# Minibinder mutations against CbbY

The target was the HAD-like domain of plasmid-encoded CbbY, a haloacid dehalogenase-like hydrolase from Pseudomonadota.

Target sequence: MMTRVAALIFDVDGTLAETEEAHRYAFNRAFSESGLNWTWNQAIYRQLLKVSGGKERILAFAPDASPELVAGLHSRKNQIYSKMVASGQVSFRPGIESLISSARAQGLKLAIATTATRANVEALLGARKAFFHTIACAEDVRKKKPDPEVYALVLKRLDLTADKCLVLEDSPNGLTAATALGLKVIVTPSLYTRGQDFSAAAAVLPDLGGVTLAQLIDLKG

Starting binder: MSEENYSPSFYVEEIFKFMKKFAESGELPSFPEYMRGEKILFKLQERAKEEGNEELIEIIKELMQYLYKEDPKKLVELLQSEEVRKLVEN

The two are predicted to dock like this:
Amino acid sequence: MMTRVAALIFDVDGTLAETEEAHRYAFNRAFSESGLNWTWNQAIYRQLLKVSGGKERILAFAPDASPELVAGLHSRKNQIYSKMVASGQVSFRPGIESLISSARAQGLKLAIATTATRANVEALLGARKAFFHTIACAEDVRKKKPDPEVYALVLKRLDLTADKCLVLEDSPNGLTAATALGLKVIVTPSLYTRGQDFSAAAAVLPDLGGVTLAQLIDLKG
Amino acid sequence: MSEENYSPSFYVEEIFKFMKKFAESGELPSFPEYMRGEKILFKLQERAKEEGNEELIEIIKELMQYLYKEDPKKLVELLQSEEVRKLVEN
């Protein structure tokens, strides 16, 4: 009987896809188009990700950049990123599509709890957005992870208690947000969150490749 | 050893073979294909730095610009230039 888990709740960035790599590429392309000899490799970008916000990351890298240059680069990066996502160039991480298909076949509700914008989430999901009972995005909440608000909203919309849900996350902030409400979390660290503290997770897996829904439900405990 | 440690000429050949397909067909690489190209260029840059090849380091900056501008034709043209070949063969 599958009543112990009635819903899967997905984070987006780093969990469904390595979207920060797409952002990093889009930044580098914006820099190149603007005639700047700036290249953010993964090591540089990992450090910049400690700063919240794309404009703030440009300023952290180039403190002397004018506000006009920063705004232009950030706007262009968003245009490039949106085009990449809309054209299907950003692939789901291993096992995500298979897990979504298995959960649907077994009648589980699917939900998203993310700090990403609705436009970016829906572009990434494409036709798959119809598979989700609810999608809670940046526009739906006032506080970002690690505040639990986005997960609380999802639980309310699903009309489910935390013990009936399993969360998939990649980050310590997302883990903290979900566990504050008693949600069990399987963490699949992303490229940029590897090596961080996930001790509160029910399990930590490198990705979901070859992992079945039944195995995830067992790991929930 | 977890990574390959090849000569600069090897990586020039790898990125050339990889990008030539797109330069000849007129097709643009997909995002994952650009990321593979980026990885090869970062490896080339690492090797150029280890060898102290300052001229190659500077040309790699231009190669990266053509990659990010999605211009495989110009990237391939520069890779085929006598300037680049002299720098990796000498």

All structures and binding effects here were computed, not measured, and may be mistaken.

## 1. Variant K61L

Judged against the starting binder, K61L conferred diminished predicted binding. It replaced a charged side chain on binder helix 3 with a hydrophobic one, but neither sequence could be placed reliably on the target, so contacts offered no explanation. The starting binder remained the working design.

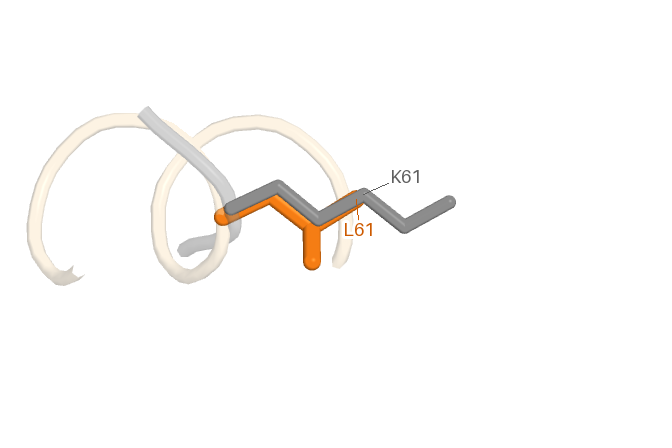
K61L with the two binders overlaid, the old side chain gray and the new one orange; target residues, blue when shown, are too distant to appear. These views use one predicted model apiece and draw its polar contacts as dashes; the description keeps to bonds found in a majority of the models.

## 2. Variant E38W

Carrying E38W, the binder was impaired in predicted binding relative to the working design. Its placement was uncertain with either glutamate or tryptophan at this helix 2 position, leaving the cause unknown. The mutation was dropped.

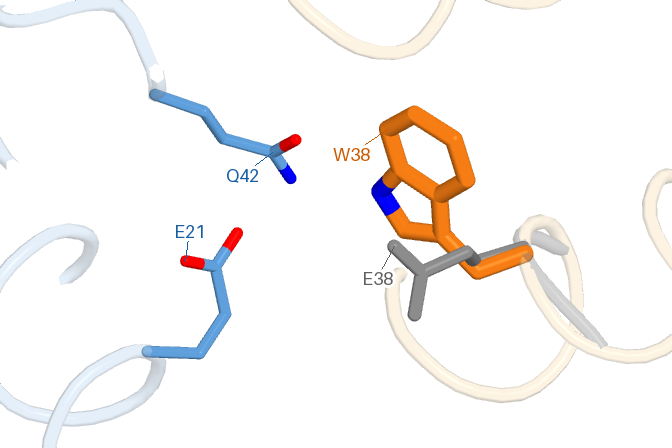
E38W in overlay, with target E21 and Q42.

## 3. Variant Y68R

Swapped into the working design, Y68R impaired modelled binding and was discarded. Exchanging a helix 3 aromatic ring for a flexible, positive side chain still gave no dependable complex to interpret.

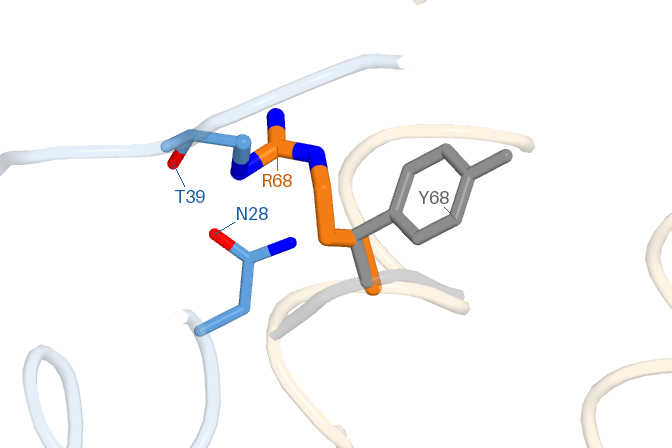
Y68R in overlay, with target N28 and T39.

## 4. Variant S9A

With S9A, predicted affinity improved, and the variant became the working design. The binder now took up a defined position, although A9, on helix 1, made no consistent contact with the target. Alanine favors helices more than serine does, so the benefit may have come through the binder's own fold.

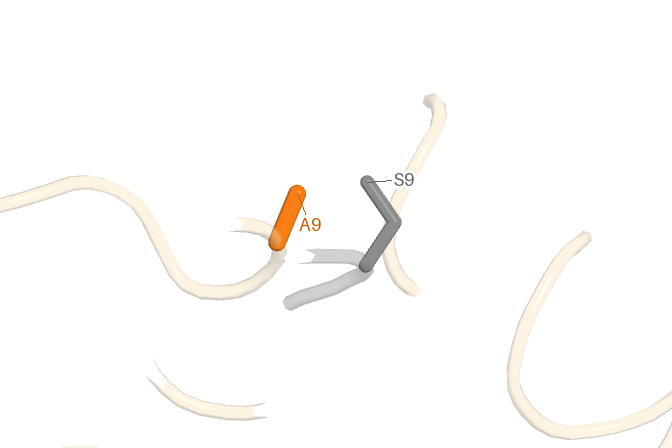
S9A, with no target residue near enough to show.

## 5. Variant S30P

As a result of S30P, predicted affinity decreased. Binder S30, in a loop, had grazed target Q89, and with proline the binding mode became uncertain. Proline's restricted backbone may have distorted the approach to helix 2. Serine stayed.

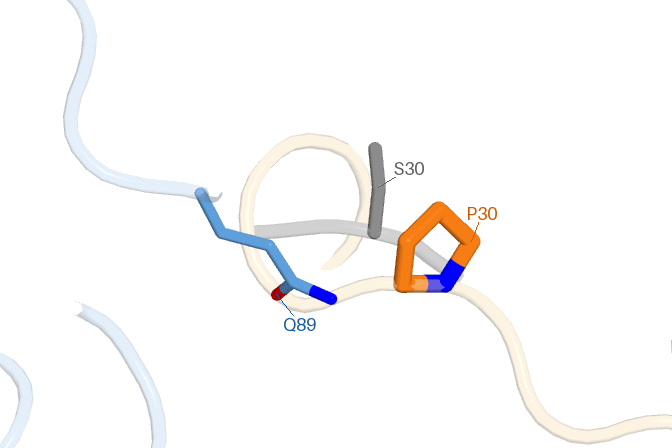
S30P beside target Q89.

## 6. Variant F42G+Q65I+Y68W

Compared with the working design, F42G+Q65I+Y68W weakened predicted binding and was set aside. Binder F42 had rested against target T39 and N41, and binder Q65 had hydrogen-bonded to target S32. Binder Y68 had lain against target Y25, N28, R29 and T39, with hydrogen bonds to N28 and, through backbone, R29.

The variant had no reliable placement. Removing a ring, losing a polar amide or enlarging the tyrosine could each have contributed.

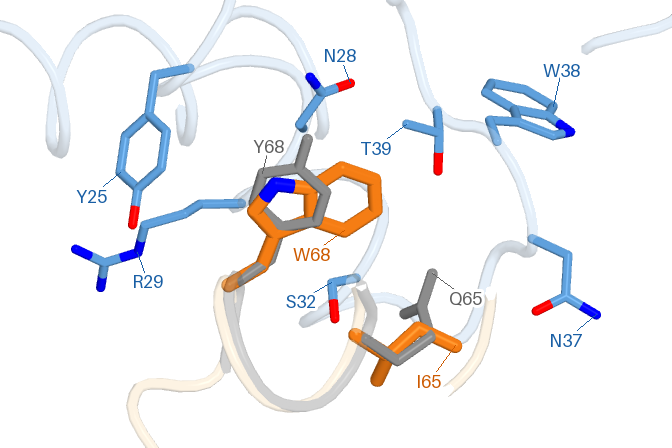
Y68W and Q65I overlaid on the earlier complex, with target residues including Y25, N28, R29, S32 and T39.

## 7. Variant L67R

Carrying L67R, the binder was greatly impaired in predicted binding. Binder L67, on helix 3, had only brushed target Y25, yet arginine left the complex poorly defined. So light a contact hardly explained the loss; perhaps the charge disturbed the binder's own packing. Leucine was retained.

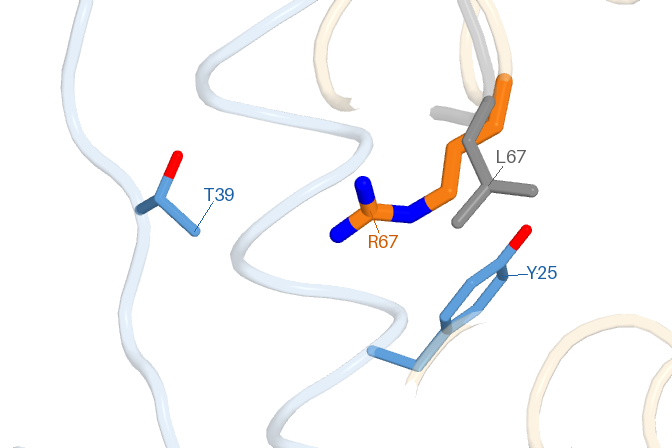
L67R overlaid on the earlier complex, with target Y25 and T39.

## 8. Variant F31W+Y34H+E38F

Introduced into the working design, F31W+Y34H+E38F severely impaired modelled binding and was rejected. On helix 2, binder F31 had nestled among target A22, Y25, M84, Q89 and V90. Binder Y34 had leaned on target Y25, and binder E38 had formed a salt bridge with target R24.

No trustworthy arrangement remained. Crowding at position 31 and loss of the charge pair were plausible causes, though neither was isolated here.

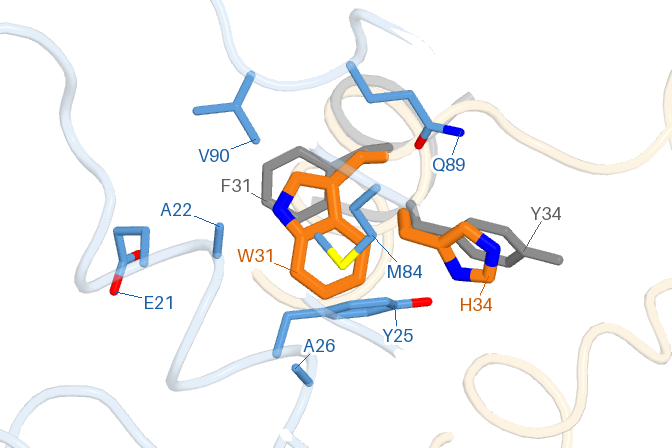
F31W and Y34H overlaid on the earlier complex, with target residues including A22, Y25, M84, Q89 and V90.

## 9. Variant E38K

With E38K, predicted affinity worsened sharply, so glutamate stayed. Lysine put a positive charge where the binder had paired with target R24, and the binder no longer docked convincingly. Loss of the salt bridge was the likely cause, possibly compounded by repulsion.

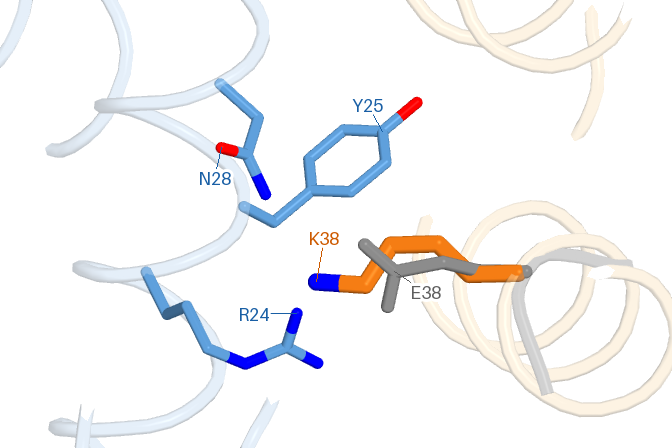
E38K overlaid on the earlier complex, with target R24, Y25 and N28.

## 10. Variant Y34A

As a result of Y34A, predicted affinity increased greatly, and the mutation joined the working design. Alanine still sat against target Y25, as tyrosine had. Binder E38 gained contact with target Y25 and a hydrogen bond to target N28, while binder Y68 reached target S32. Trimming the bulky ring probably let helix 2 seat more snugly around the target's own tyrosine.

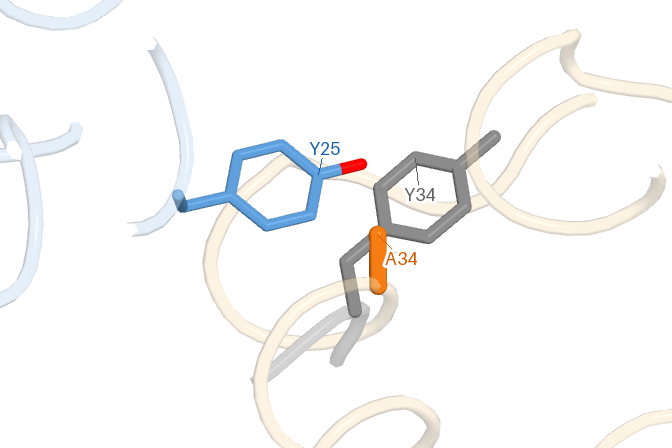
Y34A beside target Y25.

## 11. Variant F31W+A34T+K69E

Judged against the working design, F31W+A34T+K69E conferred much weaker predicted binding and was dropped. Binder W31 added contacts with target E21 and A22 but lacked F31's backbone hydrogen bond to target Q89. Binder T34 still met target Y25, and binder E69 hydrogen-bonded to target S32, which lysine had only skimmed.

Elsewhere, binder E38 lost contact with target Y25, and binder Q65 its bond to target S32. The larger residues at 31 and 34 may have spoiled the fit despite the added contacts.

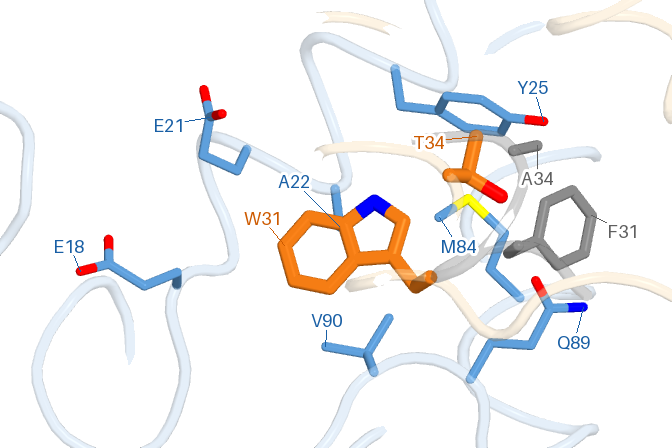
F31W and A34T, with target residues including E21, A22, Y25, M84 and Q89.

## 12. Variant Q65K

Carrying Q65K, the binder was predicted to bind less well than the working design, which was retained. Lysine gave up glutamine's hydrogen bond to target S32 for a glancing contact with target N37, and the binder shifted.

Binder P29, F31 and Y68 gained interactions with target Y25, E21 and S32, respectively. These apparently did not make up for the move, in which binder M35 parted from target E21 and binder E38 lost its interactions with target Y25 and N28.

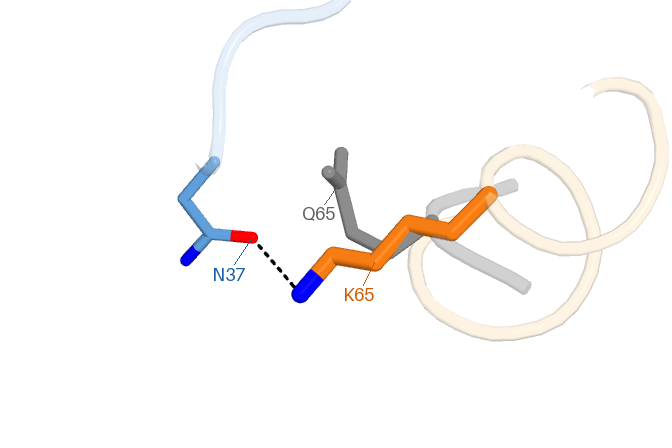
Q65K in overlay, with target N37.

## 13. Variant I15M

Swapped into the working design, I15M did not appreciably alter predicted binding and was not adopted. Neither hydrophobic side chain at this helix 1 position engaged the target consistently, in keeping with the neutral result.

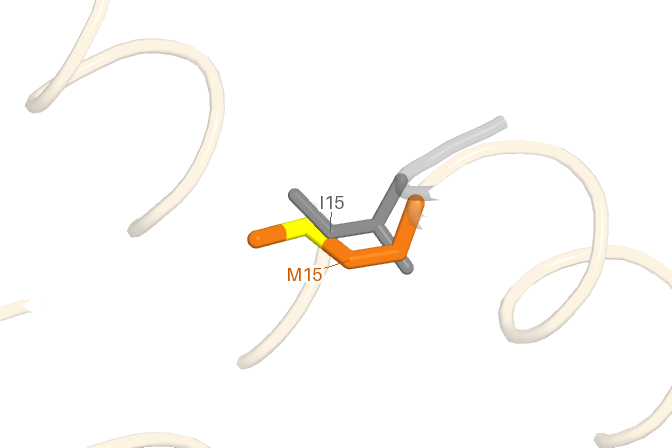
I15M, with no target residue close enough to draw.

## 14. Variant F42I+L67E+Y68F

With F42I+L67E+Y68F, predicted affinity worsened greatly, and no clear binding mode survived. F42I removed the ring that met target T39 and N41, L67E placed a charge near target Y25, and Y68F deleted the hydroxyl that presumably bonded to target N28. Their effects could not be separated, and none was kept.

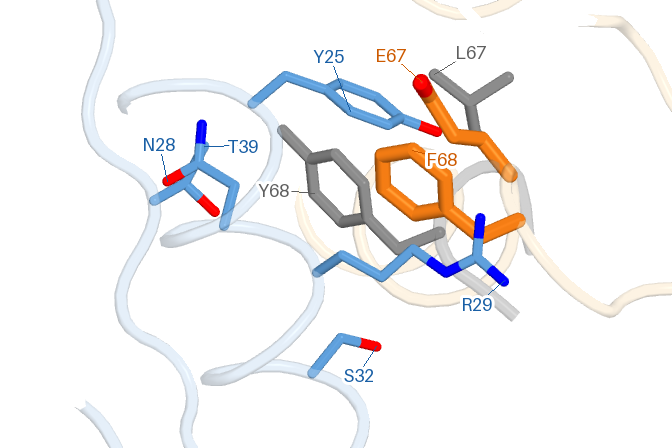
Y68F and L67E overlaid on the earlier complex, with target Y25, N28, R29, S32 and T39.

## 15. Variant F31I+K39M+L67F

As a result of F31I+K39M+L67F, predicted affinity decreased, and the working design stood. Binder I31 met target M84, Q89 and V90 but no longer reached Y25. K39M traded a salt bridge with target E21 for contact with target Q42, while binder F67 settled against target Y25.

Binder P29 and Q65 gained interactions with target Q89 and S32, respectively, but binder M35 and E38 both lost target Y25. A looser hold of helix 2 on that ring, or the missing salt bridge, may have outweighed the gains.

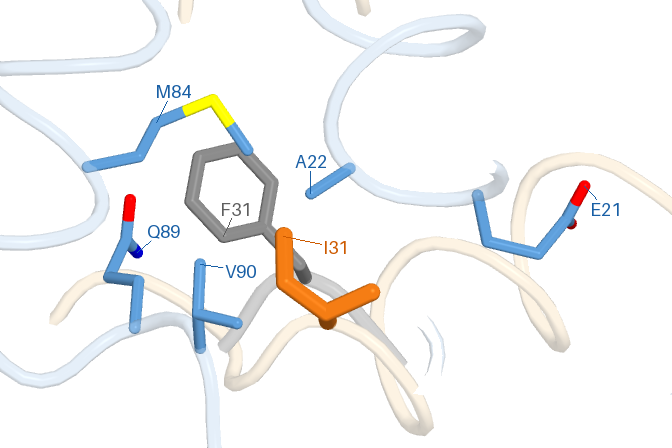
F31I in overlay, with target E21, A22, M84, Q89 and V90.

## 16. Variant M64L+Q65K+K69L

Judged against the working design, M64L+Q65K+K69L conferred improved predicted binding, and all three helix 3 mutations were carried forward. Binder L69 lay against target S32 and E33, where lysine had scarcely reached S32. Binder L64 gained a faint contact with target T39, and binder K65 brushed target S32 without glutamine's hydrogen bond.

Binder F31 picked up target E21 as binder M35 lost it, and binder E38 gave up its interactions with target Y25 and N28. Since Q65K alone had been unfavorable, one or both leucines probably supplied the benefit.

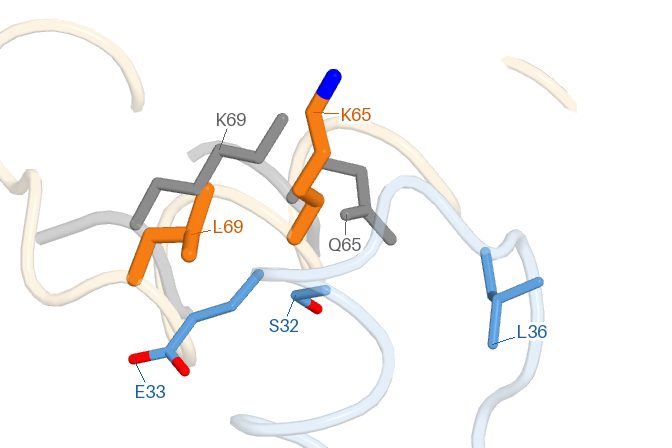
Q65K and K69L, with target S32, E33 and L36.

## 17. Variant E38A

Carrying E38A, the binder was severely impaired in predicted binding, and glutamate was kept. Alanine removed the salt bridge to target R24, leaving the binder without a credible position. Because no opposing charge was introduced, this suggested that losing the acidic side chain was damaging in itself, consistent with every other replacement at 38.

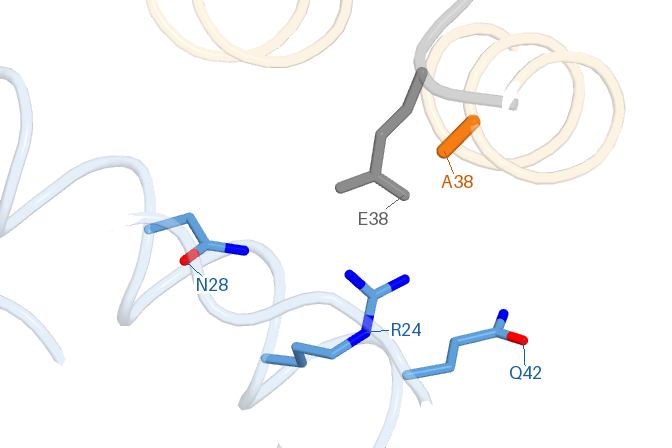
E38A, with target R24, N28 and Q42.

## 18. Variant E70R

Swapped into the working design, E70R left predicted binding about the same and was not adopted. This binder loop residue still lay against target R29, but a salt bridge became a pairing of like charges. The contacts did not explain this tolerance; solvent may have screened the charges.

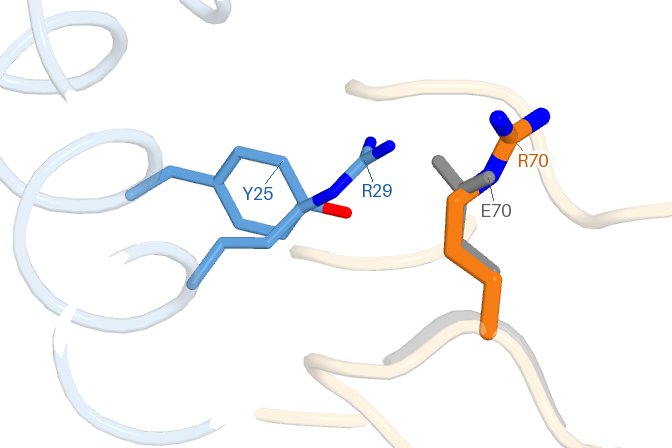
E70R, with target Y25 and R29.

## What the target wanted from a binder

The best design overall was variant 16, carrying S9A+Y34A+M64L+Q65K+K69L. It had a confidently modelled interface and far better predicted binding than the starting binder.

Final binder: MSEENYSPAFYVEEIFKFMKKFAESGELPSFPEAMRGEKILFKLQERAKEEGNEELIEIIKELLKYLYLEDPKKLVELLQSEEVRKLVEN

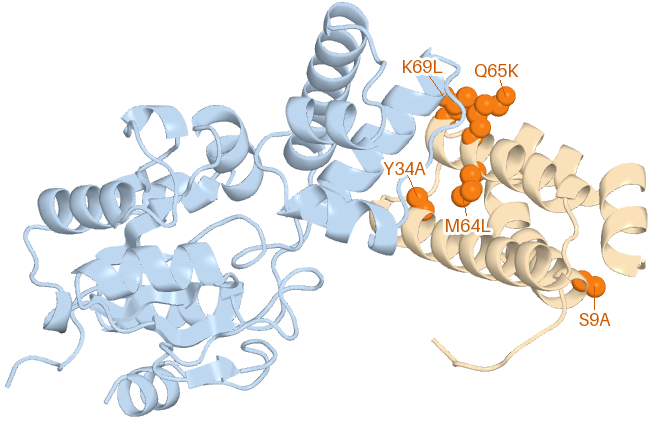
The final complex, with the target pale blue, the binder pale orange and the side chains changed from the start as orange spheres.

The predictions favored binder helices 2 and 3 gathered around target Y25. On helix 2, the clearest preferences were an acidic residue at 38, paired with target R24, and a small one at 34. Binder F31 covered target E21, A22, Y25, M84 and Q89, binder M35 added nonpolar contact with target Y25, and binder F42 met target T39 and N41.

On helix 3, binder Y68 spanned target Y25, N28, R29 and T39 and hydrogen-bonded to N28, while hydrophobic binder L69 lay against target S32 and E33. Support for the three aromatic residues and for L69 came mostly from contacts and combined mutations, so their individual worth was less certain. Away from the interface, alanine was preferred to serine at binder position 9.

The predictions disfavored removing or reversing the binder's charge at 38, bulk at 34, proline at 30 and charge at 67, as well as every variant that replaced F31, F42 or Y68. The charge at binder position 70 could be reversed at little predicted cost, so the salt bridge to protect was the one with target R24.